Biochemist: A tyrosine sits on a loop of our target, the catalytic subunit of a Pseudomonadota molybdopterin synthase, and both chains of the starting antibody Fv meet it.

Target sequence: MAIIDVTDEPIMAGQTYEDFCRDNHAAGGISMFVGRVRGGTTDILELEHYPGMTEKALKEISERATKRFQLIDIVIRHRIGAMKSGEDIVLVLAAAPHRHDAIHAVDYVMDFLKTAAPFWKRLTINGVSSWVDARESDQQAAERWG

Starting Fv: VH: EVQLQESGPSLVKPSQTLSLTCSVTGDSVSNGLRSWIRKFPGNKLEYMGYILQFGITDYHPSLKSRISITRDTSKNQYYLQLNSVTTEDTATYYCARGMMDYWGQGTSVTVSS VL: DIVLTQSPATLSVTPGDSVSLSCRASQSIKKYLHWYQQKSHESPRLLIKYRSTLMSGIPSRFSGSGSGTDFTLSINSVETEDFGMYFCQQIYGDQITFGGGTKLEIK

This is the structural model for those sequences.
């Protein structure tokens, strides 16, 4: 059963993985990716989004990945709001009969997350906040494919 | 430089279908959110709907039975189709990207007999 | 739908005046409010996103504040190029909606 979640609460990656494994005992391969906040210990990353729109985009990505890689199950959890260095931003889990499909599904999902869900980033470094233009990042990723 | 440009008829008869094209340059139409917005006489703005990467769409409920937003990645264009128009659909139509940080110039459409 | 009510409908000022434009939401939209300027014969221009984030290239005399249901766009020392229509937009609800606009005009 797919779990698609956008939340301002901490991602419980370890517990989510344990539950996913229990629910997918028959999977031949399980693949996991955790994206984390990088930076100094006082840095704050804040992510903003369009509330319903990103959930729709994540659901579509998961459905396409499931069809393409014949997945047994998939989890996508994405955090929004304020986060410190070392906190988890995103969790992707994929279960498939074969390891190749599970691994590639996670890669596929992450490639499309960068372009399909426009998150806006605000960095606070030593008490000074600035916005990072996510549009420039999206343009650069799109230009690689064109 | 990202540019969006609307094109289509300036006059449409009641009960016909309004079809508009948004031509995109400097960006791929398949990346990110693409919307249609209209401005009625009297400066009222209405968000009509959008299309996302992978073709996910969502529409204003009052338009849902007669609106379609589609795209053609080979032409780098996306489209508005509005069926069964009435004089109340007379407006300036805009295409826009993302959080509406890029807008087309707008195209004026009059629905009249 | 979340209704955005802008006031006043028209604001007549002399260049150099400082002004505040109001946008009130029918329910809380947290910080999910954008401000647009539209001059005659031009497309709308995004000024401020998410209540208070000034877009690149927008003069610092523009600022936004508020939260929940009550929001304000402030222009310190209005300049002649600032005259035109101002719209608020919310992106919190299931449907994106705009306010009815405030016309800023020369006295």
């Amino acid at each position: 059963m797919a779990i698609i979640d956008v939340t301002d609460e901490p991602i419980m990656a370890g517990q989510t993985y344990e539950d996913f494994c229990r629910d997918n005992h028959a999977a031949g391969g399980i693949s996991m990716f955790v994206g984390r906040v990088r930076g100094g210990t006082t840095d704050i990353l804040e992510l903003e989004h369009y509330p319903g729109m990103t959930e729709k985009a994540l659901k579509e990505i998961s459905e396409r990945a499931t069809k393409r890689f014949q997945l047994i199950d998939i989890v996508i959890r994405h955090r929004i709001g304020a986060m410190k260095s070392g906190e988890d931003i995103v969790l992707v889990l994929a279960a498939a009969p074969h390891r190749h499909d599970a691994i590639h599904a996670v890669d596929y999902v992450m490639d499309f997350l960068k372009t399909a869900a426009p998150f806006w980033k605000r960095l606070t470094i030593n008490g000074v906040s600035s916005w990072v233009d996510a549009r420039e990042s999206d343009q650069q990723a799109a230009e690689r494919w064109g | 430089e990202v540019q969006l440009q609307e094109s289509g008829p300036s006059l449409v008869k009641p009960s016909q279908t309004l079809s508009l094209t948004c031509s995109v340059t400097g960006d791929s139409v398949s990346n990110g959110l693409r919307s249609w917005i209209r401005k009625f006489p009297g400066n009222k703005l209405e968000y009509m709907g959008y299309i996302l990467q992978f073709g996910i769409t969502d529409y204003h409920p009052s338009l849902k039975s007669r609106i379609s937003i589609t795209r053609d990645t080979s032409k780098n264009q996306y489209y508005l189709q509005l069926n069964s128009v009435t004089t109340e659909d007379t407006a300036t139509y805009y295409c826009a990207r993302g959080m509406m940080d890029y807008w087309g110039q707008g195209t004026s459409v009059t629905v009249s007999s | 739908d979340i209704v955005l009510t802008q006031s006043p409908a028209t604001l007549s000022v002399t260049p150099g005046d400082s002004v505040s434009l109001s946008c009130r939401a029918s329910q809380s939209i947290k910080k999910y409010l954008h401000w647009y300027q539209q001059k005659s014969h031009e497309s709308p221009r995004l000024l401020i996103k998410y209540r208070s984030t000034l877009m690149s290239g927008i003069p610092s005399r523009f600022s936004g504040s508020g939260s929940g249901t009550d929001f304000t766009l402030s222009i310190n020392s209005v300049e002649t190029e600032d005259f035109g229509m101002y719209f608020c937009q919310q992106i919190y609800g299931d449907q994106i909606t705009f306010g009815g606009g405030t016309k800023l005009e020369i006295k």

Structural biologist: That is target Y50, numbering sequentially along each chain. Every structure and outcome here comes from a prediction model, with nothing measured in a lab.

Biochemist: The first round combines heavy Y50S, G55S and I56H. What do the old residues touch?

Structural biologist: Heavy Y50 rests on target M53, heavy I56 lies against target K56 and E60, and heavy G55 has no steady partner. The variant underperforms in silico, so the starting design remains the parent. No reliable pose emerges; lost nonpolar packing may be responsible, but the replacements cannot be separated.

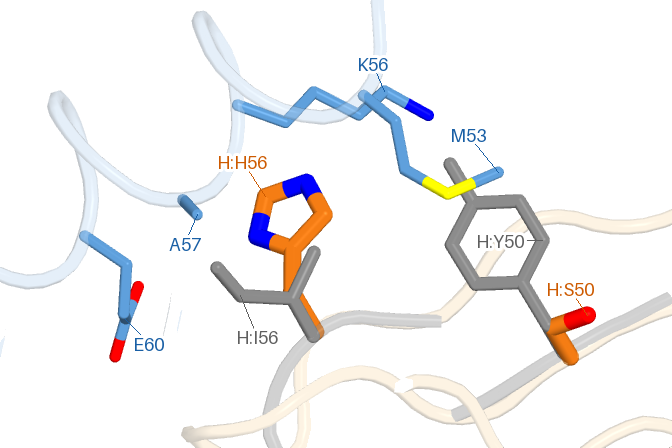
Heavy I56H and Y50S overlaid on the earlier pose, with old side chains gray, new ones orange and target M53, K56, A57 and E60 blue. The close-ups each come from a single predicted structure, whose polar contacts are dashed; the text goes by what most predictions agree on, which may be fewer bonds.

Biochemist: What about light Y32R, in CDR-L1?

Structural biologist: The tyrosine leans on target P51. Predicted affinity decreases, and the model cannot place the antibody confidently. An aromatic face probably suits proline's ring better than a flexible, charged chain does.

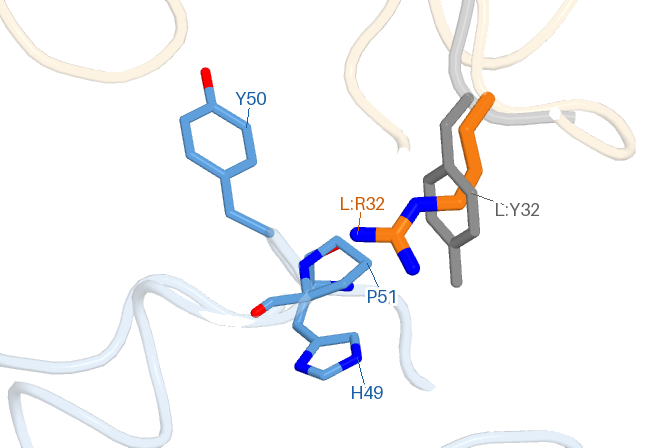
Light Y32R overlaid on the earlier pose, near target H49, Y50 and P51.

Biochemist: And heavy D58N, in CDR-H2?

Structural biologist: The aspartate forms a salt bridge with target K56. This replacement is predicted to destabilize the complex, leaving the pose uncertain. Asparagine is similar in size but neutral, so the charge likely matters.

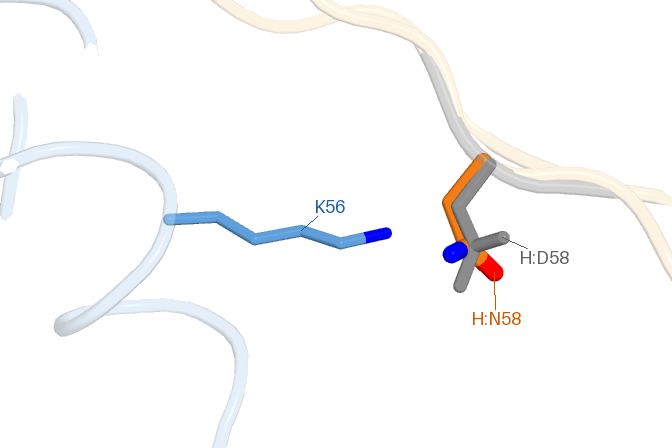
Heavy D58N overlaid on the earlier pose, beside target K56.

Biochemist: In the same loop, how does heavy F54L fare?

Structural biologist: The phenylalanine nestles against target I61, R64 and F112, with a backbone hydrogen bond to R64. The prediction is about level, so the parent stays. Leucine keeps that bond and the F112 contact while picking up target A116, which may offset the packing it gives up.

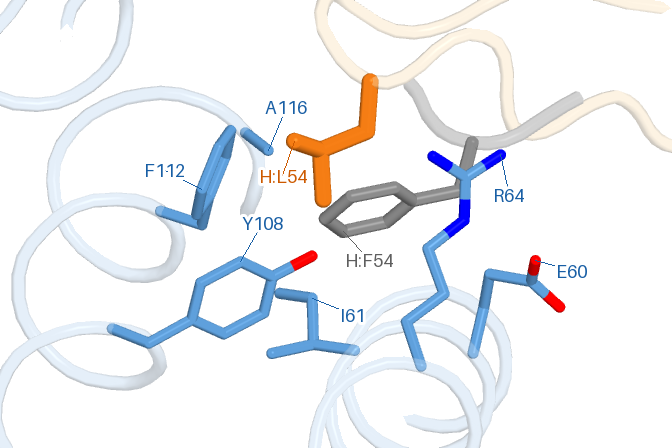
Heavy F54L among target E60, I61, R64, F112 and A116.

Biochemist: What happens with heavy N31I, in CDR-H1?

Structural biologist: The asparagine has no consistent contact. Predicted affinity increases, making this the new parent. Isoleucine only grazes target A134 and Q139, while light Y32 gains target H49 and light K49 gains target W131. The benefit may be indirect, since the local contacts explain little.

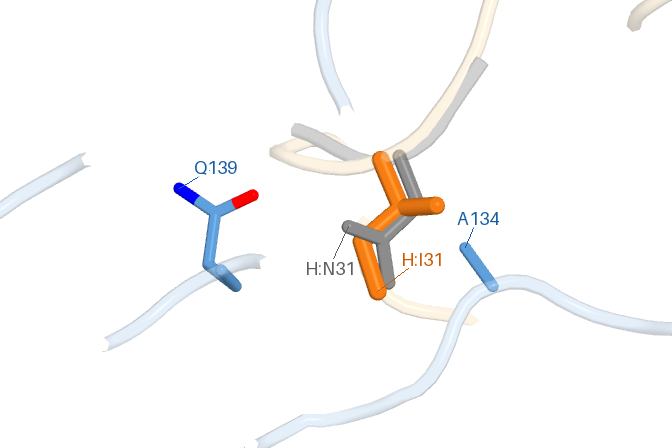
Heavy N31I near target A134 and Q139, with the old binder overlaid on the new pose.

Biochemist: Next come heavy L52S, light Y50E and light I96L together.

Structural biologist: Heavy L52 brushes target A57 and A116. Light Y50 lies on target E48 and hydrogen-bonds to the H49 backbone, while light I96 covers target Y50 and M53. The score is essentially unchanged, and the parent is kept. The pose shifts: serine skims target T115, glutamate finds no steady partner, and leucine retains isoleucine's contacts. New hydrogen bonds to the target backbone at A134 and F119 may balance the losses.

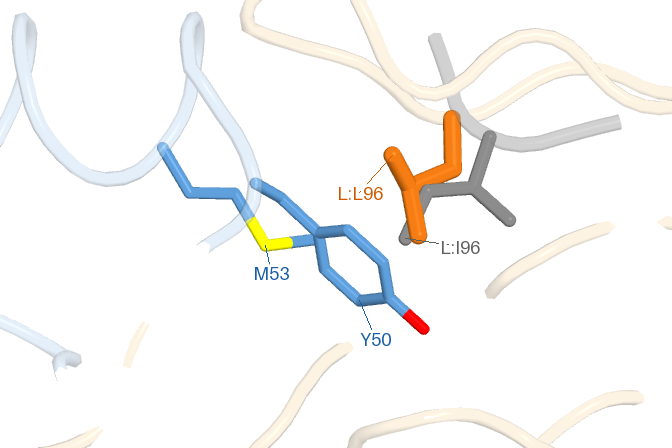
Light I96L beside target Y50 and M53.

Biochemist: How about heavy Y50E, Q53S and M99L?

Structural biologist: The old residues contact target M53, A116, and the Y50 and W120 rings, respectively. This variant is far inferior by the score and has no trustworthy pose. Burying a charge against methionine could be costly, though any of the replacements might contribute.

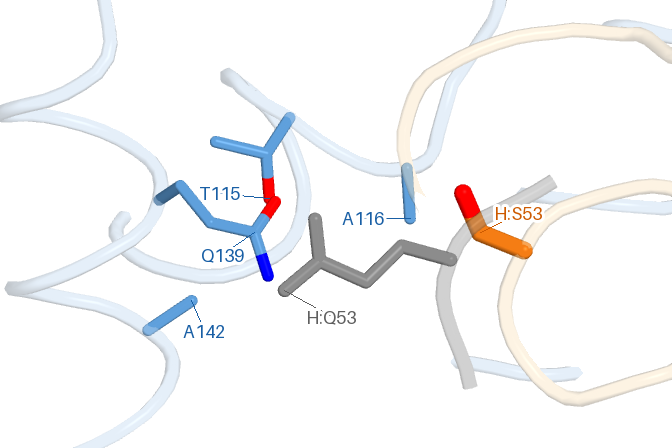
Heavy Q53S near target T115, A116, Q139 and A142.

Biochemist: Now take heavy M99P with light D94E and I96P, all in the CDR3 loops.

Structural biologist: Heavy M99 sits on target Y50 and W120, light I96 on target Y50 and M53, and light D94 lacks a stable contact. The combination comes out ahead in the prediction and becomes the parent. Heavy P99 meets target W120, light P96 meets target M53, and light E94 reaches target G52. Prolines might stiffen the loops while preserving nonpolar contact, but the credit belongs to the set.

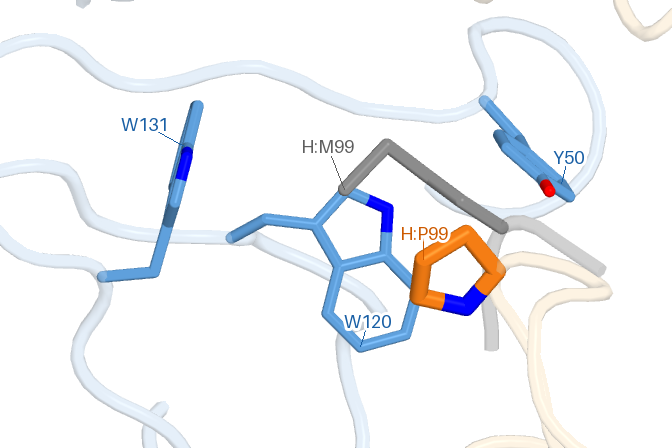
Heavy M99P with target Y50, W120 and W131.

Biochemist: And two lysines, heavy T57K and light Y92K?

Structural biologist: Heavy T57 just reaches target K56. Light Y92 rests on target P51 and makes a backbone-to-backbone hydrogen bond with G52. The pair is predicted to stabilize the complex and is carried forward. Light K92 preserves both interactions, heavy K57 grazes target K56 and E60, and heavy P99 gains a backbone hydrogen bond to target Y50. Attraction to E60 might help, but neither lysine is tested alone.

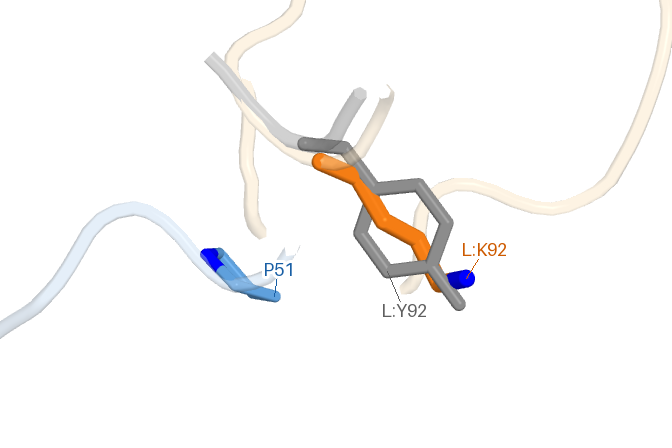
Light Y92K against target P51.

Biochemist: What does light H34P do?

Structural biologist: In the parent, this CDR-L1 histidine both touches and hydrogen-bonds to target Y50. The variant comes out behind in the prediction. Proline makes no steady contact and has no polar side chain to supply that bond, which probably explains the drop.

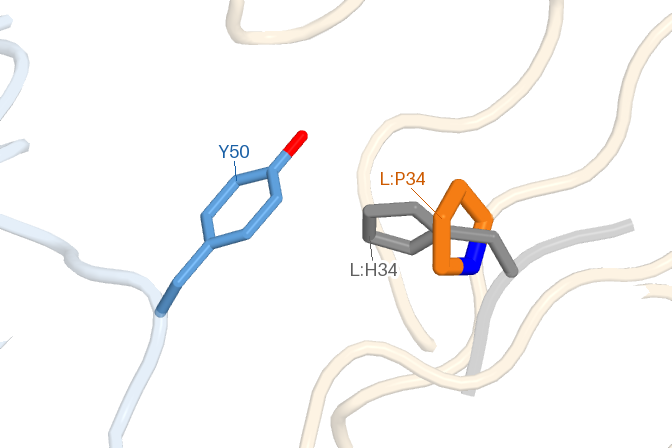
Light H34P near target Y50.

Biochemist: Back in CDR-H2, what about heavy F54W?

Structural biologist: The phenylalanine now touches target F112 and A142, with its backbone still bonded to R64. Tryptophan outperforms it in silico, giving a new parent. It keeps those interactions, adds target A116, Q139 and E143, and hydrogen-bonds to T115. The larger ring system seems to span these helices in a way that neither phenylalanine nor leucine can.

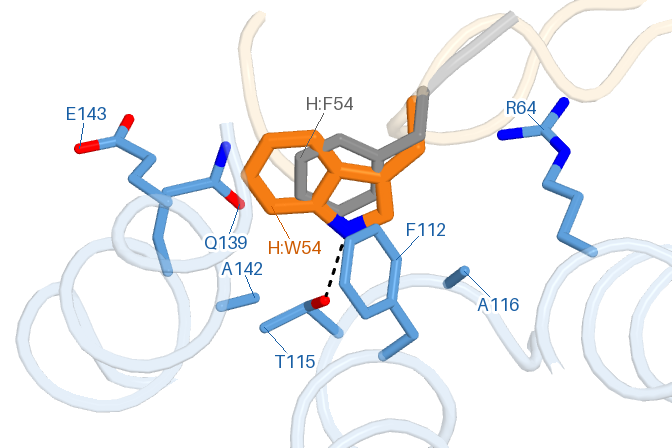
Heavy F54W among target R64, F112, T115, A116, Q139, A142 and E143.

Biochemist: The next round combines heavy L52N, heavy G98L and light G93A.

Structural biologist: Heavy L52 now sits on target P118. Heavy G98 lightly touches target W120, and light G93 skims target G52 and M53. Predicted affinity decreases sharply. Asparagine only brushes target A116, and alanine changes little. Heavy L98 contacts target Y50, M53 and W120, all of which heavy L33 loses, so the leucines may compete for space.

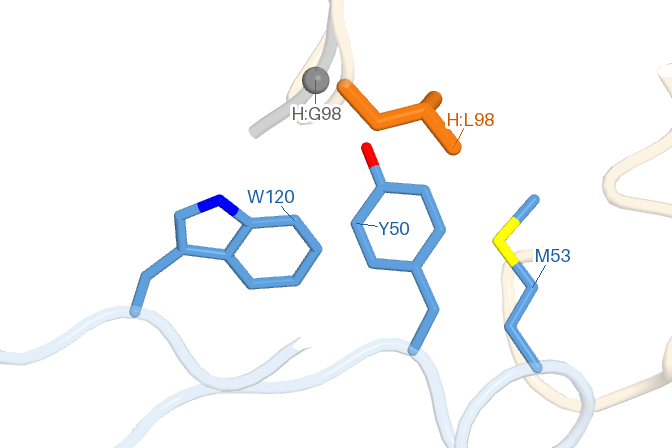
Heavy G98L with target Y50, M53 and W120.

Biochemist: And heavy L52N alone?

Structural biologist: Again it replaces the leucine on target P118, and the variant falls far behind in the prediction. Asparagine hydrogen-bonds to the target T115 backbone, the pose moves, and heavy L33 leaves target Y50 and M53. This replacement suffices for a large loss, so the previous round cannot be blamed on heavy G98L. Serine is tolerated here in an earlier combination, suggesting that the trouble is this particular rearrangement more than polarity itself.

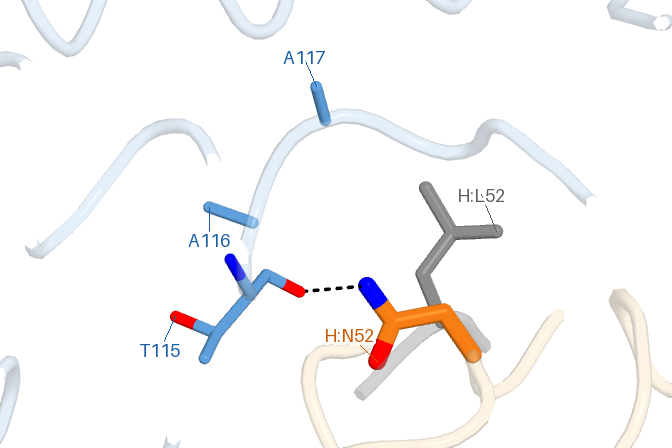
Heavy L52N near target T115, A116 and A117, with the old binder overlaid on the new pose.

Biochemist: What about heavy G55D?

Structural biologist: The glycine is at the fringe of target R64. Predicted affinity holds steady, and so does the parent. Aspartate remains in marginal contact, apparently without forming a salt bridge.

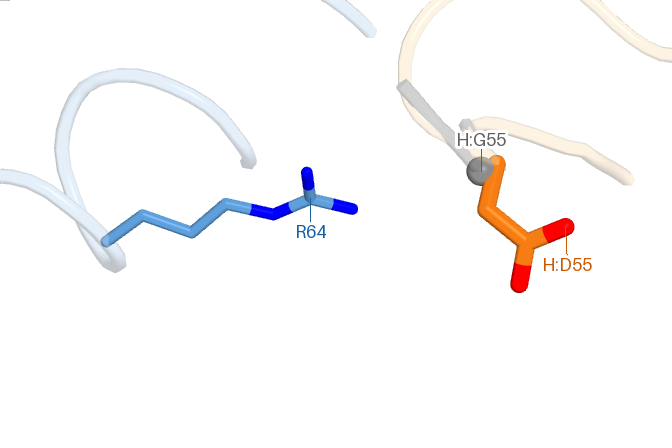
Heavy G55D near target R64.

Biochemist: And light I91V, in CDR-L3?

Structural biologist: The isoleucine presses on target Y50. The two designs roughly tie in silico, so isoleucine stays. Valine reaches the same ring, suggesting that the extra carbon is dispensable.

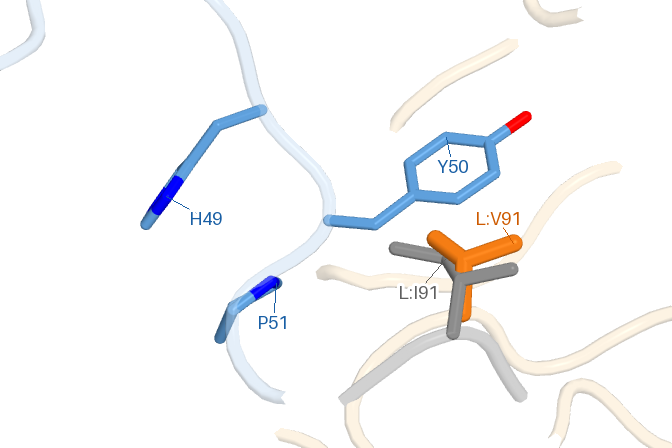
Light I91V beside target H49, Y50 and P51.

Biochemist: How do heavy S30A, heavy I56D and light K92L do together?

Structural biologist: Heavy S30 grazes target Q139, heavy I56 lies on target A57 and E60, and light K92 holds target P51 and G52. The set is predicted to destabilize the complex greatly. The pose shifts, alanine loses contact, and leucine keeps lysine's interactions. Heavy D56 makes a backbone hydrogen bond to target E60 but brings its negative charge close to E60 and E63. Repulsion is a plausible cause, though it is not isolated.

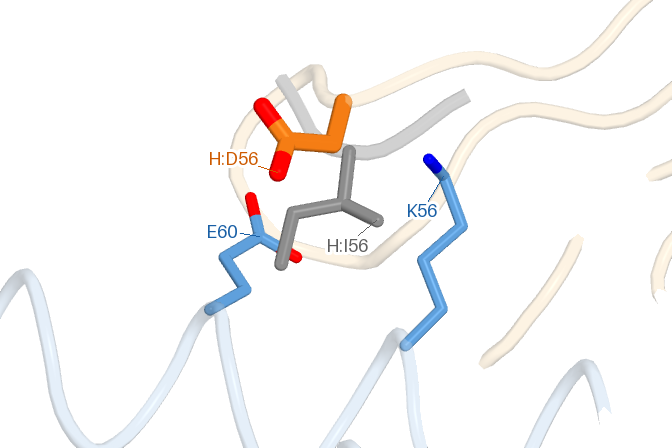
Heavy I56D near target K56 and E60, with the old binder overlaid on the new pose.

Biochemist: What about light G93A by itself?

Structural biologist: The glycine skims target G52 and M53. Predicted affinity is about the same, and the parent stands. Alanine still brushes G52, and neighboring light E94 gains target G52 and K56. There seems to be room for a methyl group, with no clear benefit.

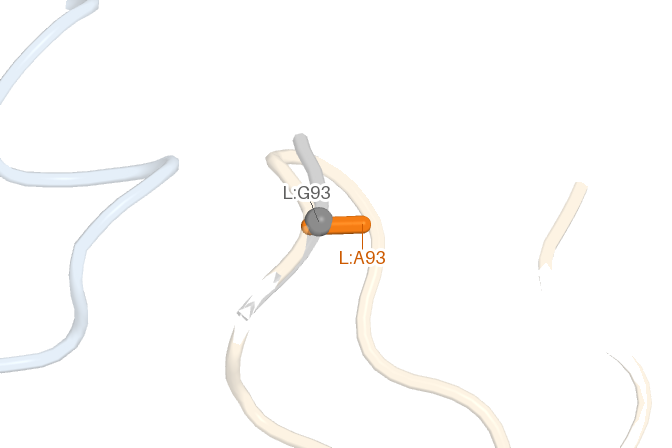
Close-up of light G93A, with no target residue near enough to be drawn.

Biochemist: Which design is best overall?

Structural biologist: The one from the heavy F54W round, which is far superior to the start by the score and has a confidently modelled interface. It carries heavy N31I, F54W, T57K and M99P, plus light Y92K, D94E and I96P.

Final Fv: VH: EVQLQESGPSLVKPSQTLSLTCSVTGDSVSIGLRSWIRKFPGNKLEYMGYILQWGIKDYHPSLKSRISITRDTSKNQYYLQLNSVTTEDTATYYCARGPMDYWGQGTSVTVSS VL: DIVLTQSPATLSVTPGDSVSLSCRASQSIKKYLHWYQQKSHESPRLLIKYRSTLMSGIPSRFSGSGSGTDFTLSINSVETEDFGMYFCQQIKGEQPTFGGGTKLEIK

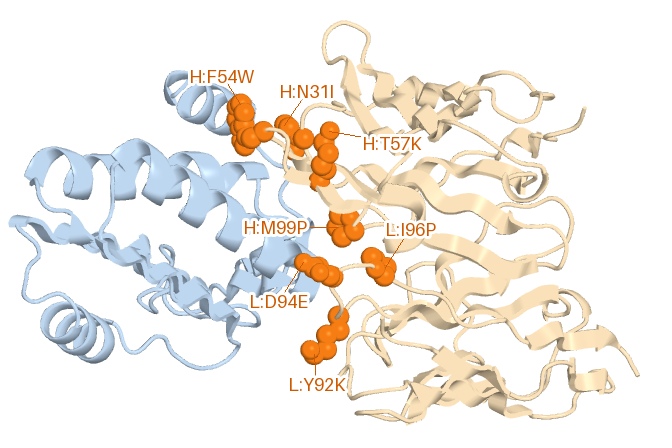
The whole final complex, with the target pale blue, the binder pale orange and side chains that differ from the start as orange spheres.

Biochemist: So what does this target want from a binder?

Structural biologist: The predictions favor nonpolar cover for target Y50, M53 and W120, shared among heavy L33, Y50 and P99 and light I91 and P96, with light H34 hydrogen-bonding to the target tyrosine. They favor an aromatic ring at light 32 against target P51, and tryptophan at heavy 54 reaching from target F112 to A142. Heavy 58 prefers an acid near target K56, heavy 52 does well as leucine on target P118, and isoleucine is preferred to asparagine at heavy 31.

The replacements to avoid are asparagine at heavy 52 or 58, arginine at light 32 and proline at light 34. On evidence from combinations only, the predictions also discourage small or charged residues at heavy 50, and an acid at heavy 56 facing target E60 and E63.